Editing an antibody against a 2-hydroxyacid dehydrogenase domain protein

The starting design was an antibody Fv whose heavy and light chains both rested against the target, a D-isomer specific 2-hydroxyacid dehydrogenase catalytic domain-containing protein, or possibly one domain of it. All structures and outcomes here were computed, and none came from an assay. Numbering runs sequentially along each chain, with no antibody scheme applied.

Target: MTKILANDGISNSGIAALETAGFEVLTTKVAQEQLTNFINENNIRALLVRSATKVPKEVINACPNLKLIGRGGVGMDNIDVAYAKEKGLYVINTPAASSESVAELVFAHLFSGVR

Starting design: VH: QVQLQESGAELVRPGASVKLSCKASGYTSTNFVINWVKQRPGQGLEWIGNINIGDGRTNYNQKFKDKATLTVDKSSNTAYIQLSSPTSEDSAVYYCTRRIDYITYWGQGTTLTVSA VL: DIQLTQSPALMSASPGEKVTMTCSASSSVGNVYWYQQKPRSSPKPWIYLTSNLESGVPARFSGSGSGTSYSLTISSMEAEDAATYYCQQISGSGLTFGGGTKLELK

Backbone model:
Amino acid sequence: MTKILANDGISNSGIAALETAGFEVLTTKVAQEQLTNFINENNIRALLVRSATKVPKEVINACPNLKLIGRGGVGMDNIDVAYAKEKGLYVINTPAASSESVAELVFAHLFSGVR
Amino acid sequence: QVQLQESGAELVRPGASVKLSCKASGYTSTNFVINWVKQRPGQGLEWIGNINIGDGRTNYNQKFKDKATLTVDKSSNTAYIQLSSPTSEDSAVYYCTRRIDYITYWGQGTTLTVSA
Amino acid sequence: DIQLTQSPALMSASPGEKVTMTCSASSSVGNVYWYQQKPRSSPKPWIYLTSNLESGVPARFSGSGSGTSYSLTISSMEAEDAATYYCQQISGSGLTFGGGTKLELK
Repeated sequence: MTKILANDGISNSGIAALETAGFEVLTTKVAQEQLTNFINENNIRALLVRSATKVPKEVINACPNLKLIGRGGVGMDNIDVAYAKEKGLYVINTPAASSESVAELVFAHLFSGVR
Repeated sequence: QVQLQESGAELVRPGASVKLSCKASGYTSTNFVINWVKQRPGQGLEWIGNINIGDGRTNYNQKFKDKATLTVDKSSNTAYIQLSSPTSEDSAVYYCTRRIDYITYWGQGTTLTVSA
Repeated sequence: DIQLTQSPALMSASPGEKVTMTCSASSSVGNVYWYQQKPRSSPKPWIYLTSNLESGVPARFSGSGSGTSYSLTISSMEAEDAATYYCQQISGSGLTFGGGTKLELK
């Protein structure tokens, strides 16, 4: 079962939507210094952040199994978006979307064309 | 092999409480959701609600909030649905279903008959 | 609070005919999922993410659509395709099903 880390908090409705979509959701607040170790040790496939967690190229490089970075709220300046896309990661930003819309986008990006 | 094993068919009188079960096997995680779905004879599928096996969090369809109570036994990976004050309208097949990534698994269904 | 409306509720097709059935959403959705159900059996997953066939589903099936309009197509009807087909989408923490299309062999 694909694991998602929501590092900057997520609503109960967001957790429920992701779980109903078929994901395991981890809501541990991981310190920036431990982020890459936690992602790799837990085989995290998608990382959901707000403004507090940084995802620079160094994190992207250190996490070869990470496939998706999601940014809740406005802006993506904490994420090296160009580098993530260059490395084949999906990057989504949903400032106006409901928690249900984020779960559907995560699911569609991770599983489109799997067959 | 992921499997959902539902309890056997039930025949009850109106008003007699009934509890149906769904045992999940073939997967090691306890942090997953089981959905319950109702299908009356010759009719479509209705979502009743769901429950997380690991922590017991529930979400209900408002139509069923006063009819159904969802519980779990996390040590056995078993989800339960209890129907309060059954009537003939509750006669149906009850399915449990679980999604793992893009794959959806269905139990075999439990037929409940509420005879007058 | 999204409703899924399937059309037609009942249809017939002869072997070899092309079959198309529809699923309309009351507001835009990202994807729909299709299930096949035969009498006395649980629904079987058939198509996920609008257009991806589940394992073991014959290549004569296809799914398409976006927004509020989705369809399931059988390029050439076979006797084993007679069943009821349901569309579904995930709404928040819950599931939303269409009313079903019953497909009969003519």

The heavy chain covered the target's N-terminus and the stretch from Glu19 to Glu24, where a helix gave way to a loop and a strand. Heavy Asn52 and Arg57 held target Glu19, while heavy Asp101 hydrogen bonded to target Thr2 and Gly22. The light chain lay against target Thr20 and the hydrophobic helix face formed by Phe107, Ala108 and Phe111. Each trial was compared with the incumbent, the best design up to that point.

Trial 1 put alanine in place of heavy Phe32 and leucine in place of heavy Ile100. Both old residues had rested against target Met1. In this variant, the predicted hold on the target was far weaker. No reliable pose emerged, but removing a ring and moving a side-chain branch may have loosened the fit around the methionine.

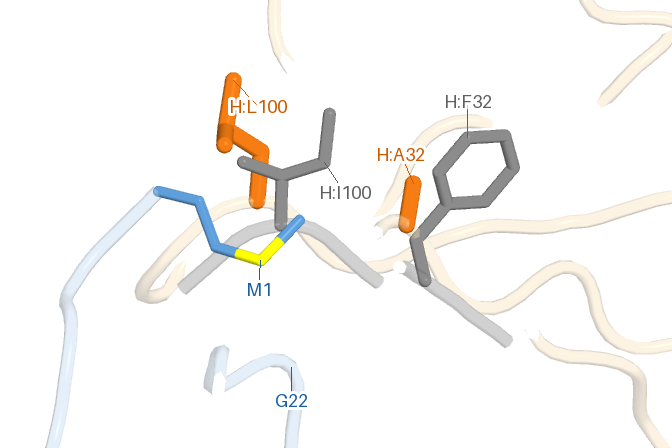
Alanine at heavy 32 and leucine at heavy 100 near target Met1 and Gly22, with old side chains gray, new ones orange and target residues blue. These views use one predicted model apiece and draw its polar contacts as dashes; the text counts only contacts that most of the models share.

Trial 2 put aspartate in place of heavy Asn52, alanine in place of light Asn31 and serine in place of light Gly94. The first had hydrogen bonded to target Glu19, the second had grazed Glu104 and Ala108, and the third had grazed Thr20. The predicted outcome was a large loss of affinity. The binder could not be placed with confidence, though repulsion between the aspartate and target Glu19 was a plausible contributor.

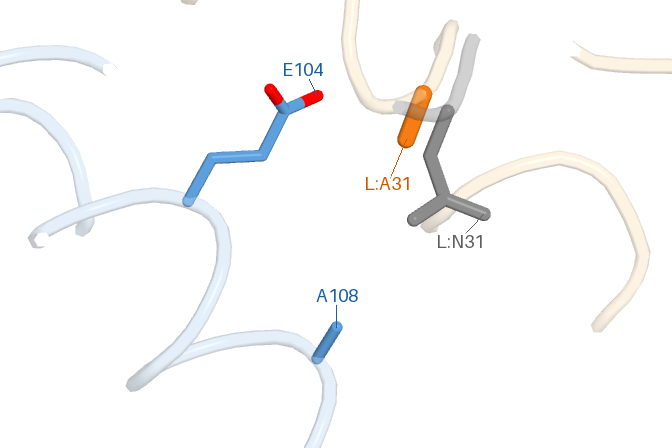
Alanine at light 31, overlaid on the earlier pose beside target Glu104 and Ala108.

Trial 3 put valine in place of light Leu53 and asparagine in place of light Ser93, neither of which had touched the target consistently. With these edits introduced, predicted affinity fell sharply. The pose was uncertain, and the old contacts offered no explanation.

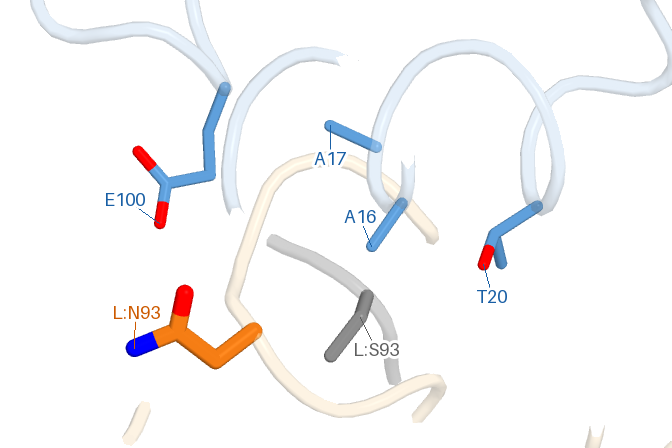
Asparagine at light 93, overlaid on the earlier pose near target Ala16, Ala17 and Thr20.

Trial 4 put leucine in place of heavy Ile100, glutamine in place of light Glu54 and aspartate in place of light Ser93. Only the isoleucine had made a lasting contact, with target Met1. Set against the incumbent, the variant was far inferior in predicted binding. It had no dependable pose. Both variants with this leucine had now fared badly, hinting that isoleucine's shape mattered, although the edit was never tested alone.

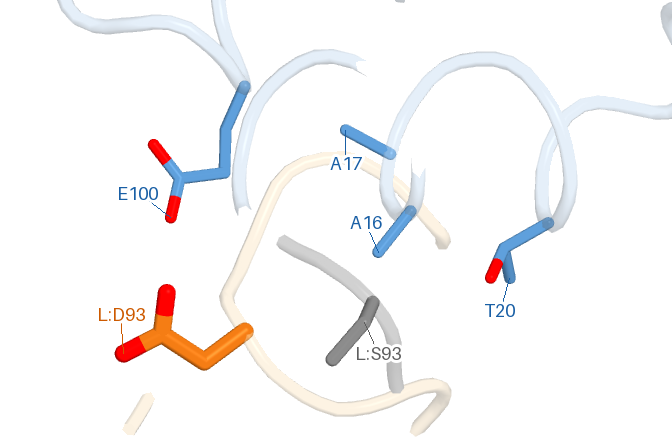
Aspartate at light 93, overlaid on the earlier pose near target Ala16, Thr20 and Glu100.

Trial 5 put isoleucine in place of light Val29, which had no regular target contact, and arginine in place of light Gly30, which had brushed target Glu104. The modelled hold was much weaker, and the binder's position was unresolved. Arginine might be expected to pair with glutamate, but perhaps the loop could not accommodate one or both new side chains.

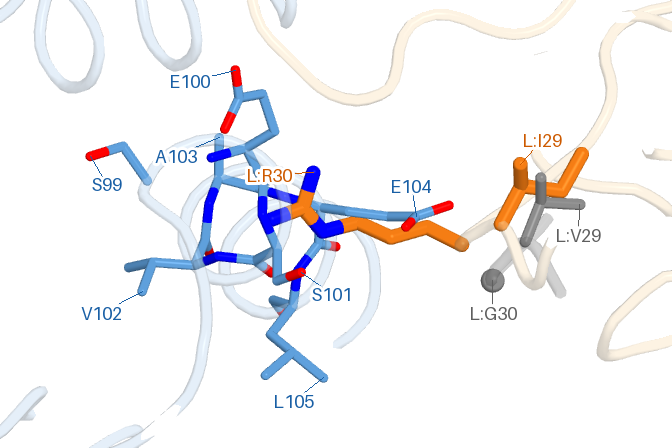
Isoleucine at light 29 and arginine at light 30, overlaid on the earlier pose beside target Ser99 through Leu105.

Trial 6 put aspartate in place of heavy Thr104, which had no consistent partner on the target, and tyrosine in place of light Asn31, which had grazed target Glu104 and Ala108. The prediction was essentially no change in affinity, so the incumbent stayed. The tyrosine leaned against target Glu104, while the aspartate found no steady partner. An added contact evidently did not guarantee a gain.

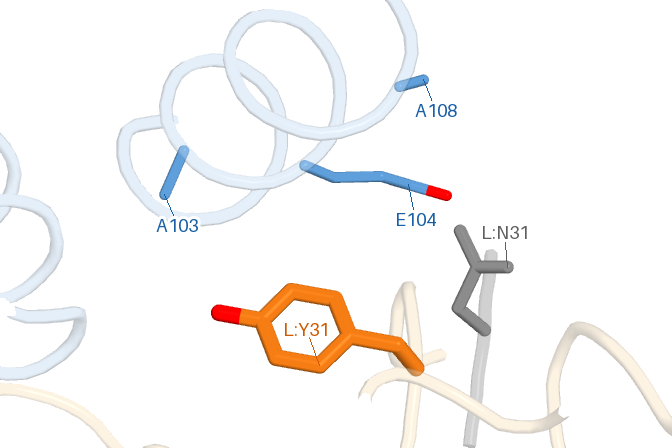
Tyrosine at light 31 with target Ala103, Glu104 and Ala108.

Trial 7 put leucine in place of heavy Asn52, the hydrogen-bond partner of target Glu19, and glutamate in place of light Leu53, which had no lasting contact. With this pair introduced, computed affinity dropped steeply. No trustworthy pose resulted, but a leucine side chain cannot donate a hydrogen bond, so the link to target Glu19 was probably lost.

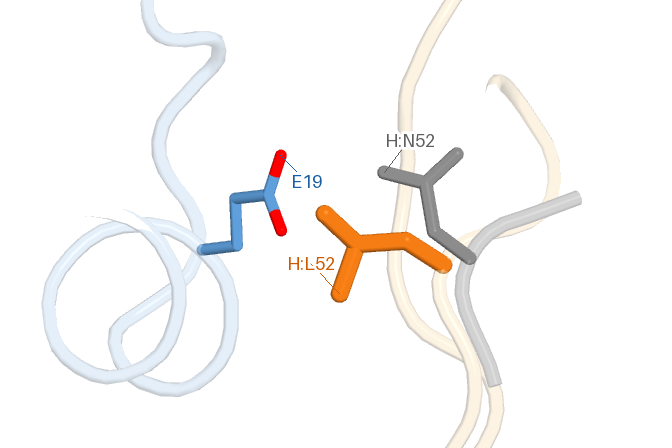
Leucine at heavy 52, overlaid on the earlier pose beside target Glu19.

Trial 8 put arginine in place of light Gly30 and valine in place of light Tyr48. The glycine had brushed target Glu104, and the tyrosine, a framework residue, had skimmed target Phe111, Val114 and Arg115. Compared with the incumbent, still the starting design, predicted binding was far inferior. The pose was again uncertain. Suspicion fell on the arginine shared with trial 5, though losing the framework ring could also have unsettled nearby loops.

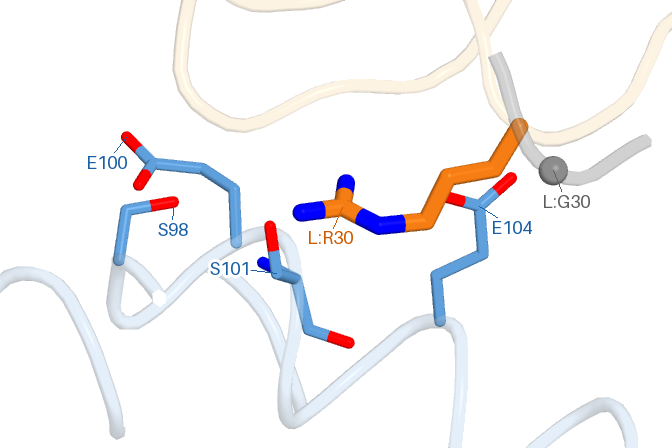
Arginine at light 30, overlaid on the earlier pose near target Glu100, Ser101 and Glu104.

Trial 9 put glutamate in place of light Asn52, alanine in place of light Ser91 and isoleucine in place of light Ser93. The first two had lightly touched target Arg115 and Glu100 respectively, and the third had no regular contact. In this variant the predicted hold was stronger, and it became the incumbent. Light Ile93 settled against target Ser13 and Ala16 and made a backbone hydrogen bond to Thr20. Light Glu52 only grazed target Gly113, and light Ala91 had no steady partner. Elsewhere, heavy Asp101 reached target Met1, light Leu49 reached target Ser112, and light Tyr33 hydrogen bonded to target Glu104. A hydrophobic side chain at light 93 may have suited the helix's small residues better than asparagine or aspartate had, but the credit belonged to the three edits together.

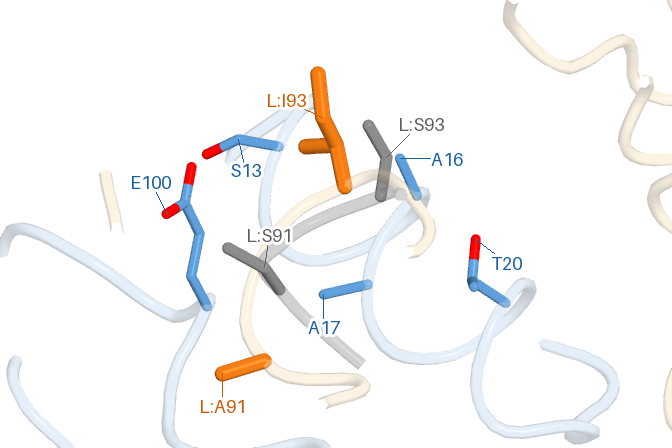
Isoleucine at light 93 and alanine at light 91 with target Ser13, Ala16, Thr20 and Glu100.

Trial 10 put leucine in place of light Gly30 and glycine in place of light Asn31. In the incumbent, the old glycine had brushed target Glu104, and the asparagine had hydrogen bonded to it through both backbone and side chain. The predicted outcome was a gain of affinity, and both edits were carried forward. Light Leu30 lay against target Glu104 and Leu105, while light Gly31 only skimmed Glu104. Heavy Ser29 gained a hydrogen bond to target Glu24, and light Ala91 met target Ala103, although light Tyr33, Leu49 and Ile90 lost their respective links to target Glu104, Ser112 and Ala21. Leucine probably suited the nonpolar parts of this helix better than arginine had, and the neighboring glycine may have let the loop adjust.

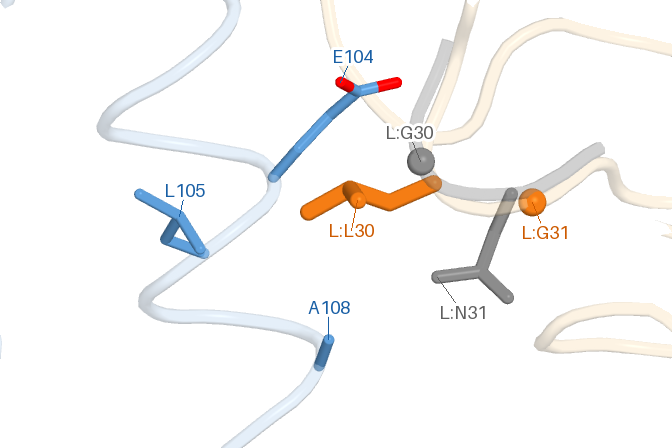
Leucine at light 30 and glycine at light 31 with target Glu104, Leu105 and Ala108.

Trial 11 put isoleucine in place of heavy Asn52 and glutamate in place of heavy Asp101. The asparagine had bonded to target Glu19, while the aspartate had hydrogen bonded to target Thr2 and Gly22 and touched Met1 and Phe111. With these edits introduced, predicted affinity fell a long way, and no reliable pose remained. Isoleucine could not replace the amide's hydrogen bond, and glutamate, despite keeping the charge, may have been too long for the site at target Thr2.

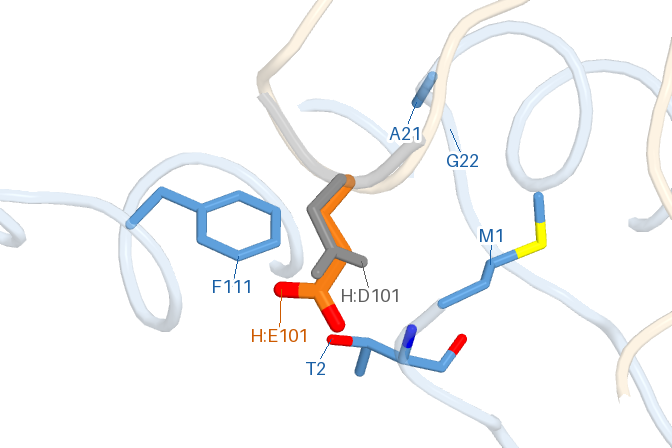
Glutamate at heavy 101, overlaid on the earlier pose near target Met1, Thr2, Gly22 and Phe111.

Trial 12 put valine in place of heavy Tyr27 and leucine in place of light Glu54. The tyrosine had rested on target Met1 and hydrogen bonded to its backbone, whereas the glutamate had no consistent contact. Set against the incumbent, the variant was superior in predicted binding and replaced it. Neither new residue touched the target steadily. Light Leu49 regained target Ser112 but left Phe111, and light Tyr33 left target Phe107. These contacts did not explain the gain.

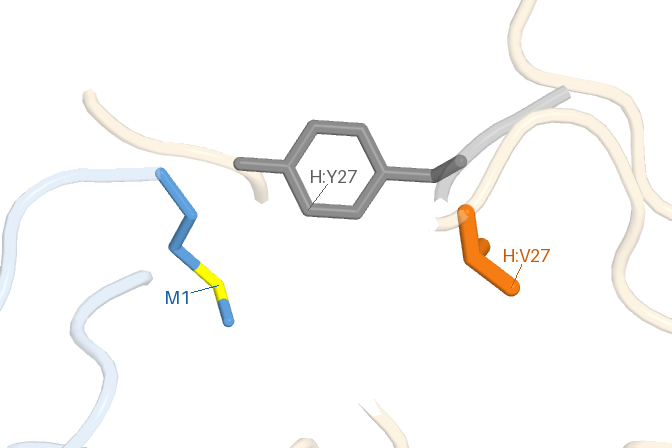
Valine at heavy 27 with target Met1.

Trial 13 put leucine in place of heavy Arg57, which had formed a salt bridge with target Glu19, and phenylalanine in place of heavy Asp101, the partner of target Thr2, Gly22 and Phe111. The modelled hold was far weaker, with no convincing placement of the binder. Both edits replaced charged groups with hydrocarbon, probably leaving polar target groups without partners.

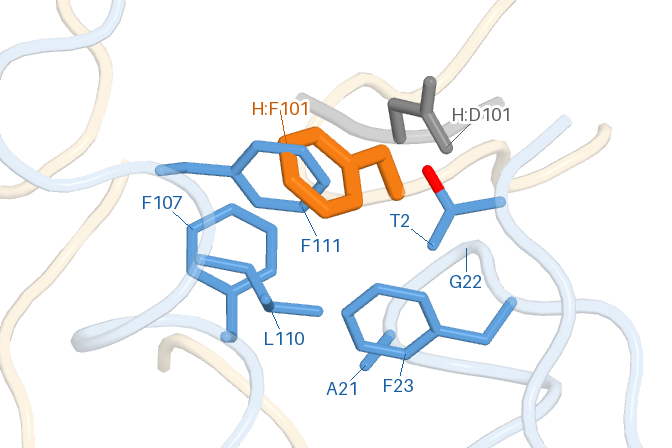
Phenylalanine at heavy 101, overlaid on the earlier pose near target Thr2, Gly22, Phe107 and Phe111.

Trial 14 put tryptophan in place of heavy Asp101, glycine in place of heavy Tyr102 and threonine in place of light Gly92. The aspartate had held the same partners, the tyrosine had covered target Phe107, Phe111 and Val114, and the glycine had grazed target Ala16, Ala17, Thr20 and Glu100. The prediction was a large loss of affinity. The pose was unresolved, but lost hydrogen bonds and lost aromatic cover of the hydrophobic patch were both likely costs.

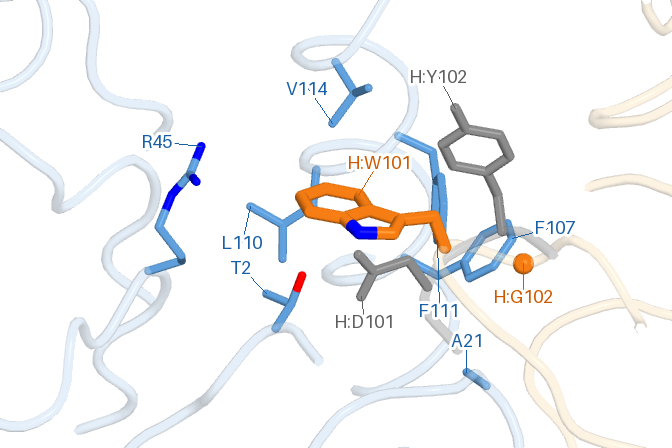
Tryptophan at heavy 101 and glycine at heavy 102 with target Thr2, Phe107, Phe111 and Val114.

Trial 15 put methionine in place of heavy Arg99, which had lain against target Ala21 and Gly22, and phenylalanine in place of light Gln89, which had hydrogen bonded to target Glu100. With both introduced, computed affinity fell sharply. Methionine kept the arginine's contacts, while phenylalanine rested on target Glu104 without the old hydrogen bond. Light Tyr33 and Ile90 regained target Phe107 and Ala21 respectively. However, heavy Asp101 lost its backbone bond to target Gly22, heavy Tyr102 left target Val114, and light Leu49 left target Ser112. The new packing apparently could not repay those losses.

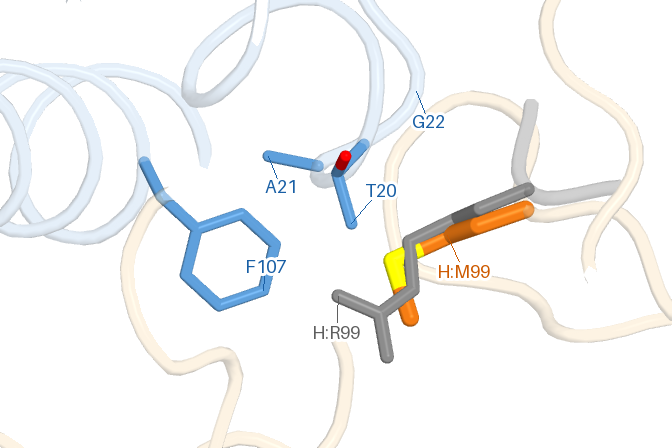
Methionine at heavy 99 with target Thr20, Ala21, Gly22 and Phe107.

Trial 16 put tryptophan in place of heavy Asn31 and histidine in place of heavy Asp101. The asparagine had touched target Glu24 and hydrogen bonded to the backbone of Val25, and the aspartate had engaged target Thr2, Gly22 and Phe111. Against the incumbent, predicted binding was far inferior. Tryptophan kept only the Glu24 contact. Histidine still bonded to Thr2 and touched Phe111, but lost the bonds to the target backbone at Thr2 and Gly22. Heavy Phe32 and Ile100 came away from target Met1, and heavy Ser29 lost its bond to target Glu24. New contacts from light Leu49, Gln89 and Ile93 to target Phe111, Glu104 and Ala17, respectively, seemed insufficient to offset the loosened heavy chain.

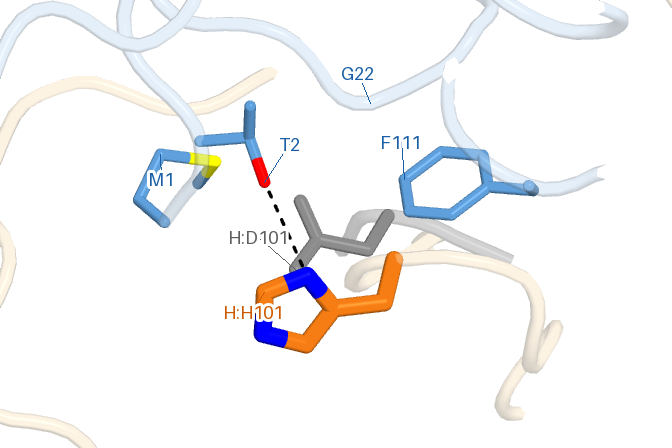
Histidine at heavy 101 with target Met1, Thr2, Gly22 and Phe111.

The best design overall was the trial 12 variant, which carried the edits of trials 9, 10 and 12: heavy Val27 and light Leu30, Gly31, Glu52, Leu54, Ala91 and Ile93. Its predicted binding was far better than that of the start. Its interface was modelled with confidence and included a salt bridge from light Glu52 to target Arg115.

Final design: VH: QVQLQESGAELVRPGASVKLSCKASGVTSTNFVINWVKQRPGQGLEWIGNINIGDGRTNYNQKFKDKATLTVDKSSNTAYIQLSSPTSEDSAVYYCTRRIDYITYWGQGTTLTVSA VL: DIQLTQSPALMSASPGEKVTMTCSASSSVLGVYWYQQKPRSSPKPWIYLTSELLSGVPARFSGSGSGTSYSLTISSMEAEDAATYYCQQIAGIGLTFGGGTKLELK

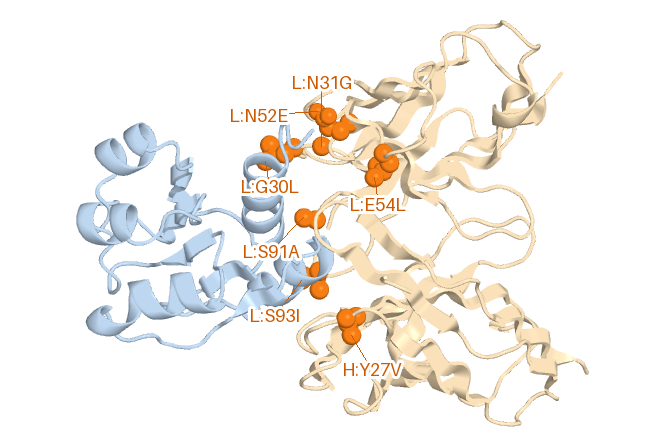
The whole final complex, with the target pale blue, the binder pale orange and side chains that differ from the start as orange spheres.

For this target, the predictions favored a closely fitted polar core on the heavy chain: aspartate at 101 for target Thr2 and Gly22, asparagine at 52 and arginine at 57 for target Glu19, and asparagine at 31 for the strand at target Glu24 and Val25. Around it they favored hydrophobic cover, with heavy Phe32 and Ile100 on target Met1, and heavy Tyr102 and light Leu49 on the helix bearing target Phe107. The light chain offered the most room for change, and the favored design had leucine at 30 against target Glu104 and Leu105, isoleucine at 93 against target Ser13 and Ala16, and glutamate at 52 near target Arg115.

The predictions disfavored every variant that replaced heavy Asp101, Asn52 or Ile100 or light Leu53, put arginine at light 30, or put asparagine or aspartate at light 93. They also disfavored making heavy Arg99 and light Gln89 nonpolar together. Because edits always came in groups, these preferences were inferences, but they pointed toward keeping the polar core intact and adding aliphatic packing at its edges.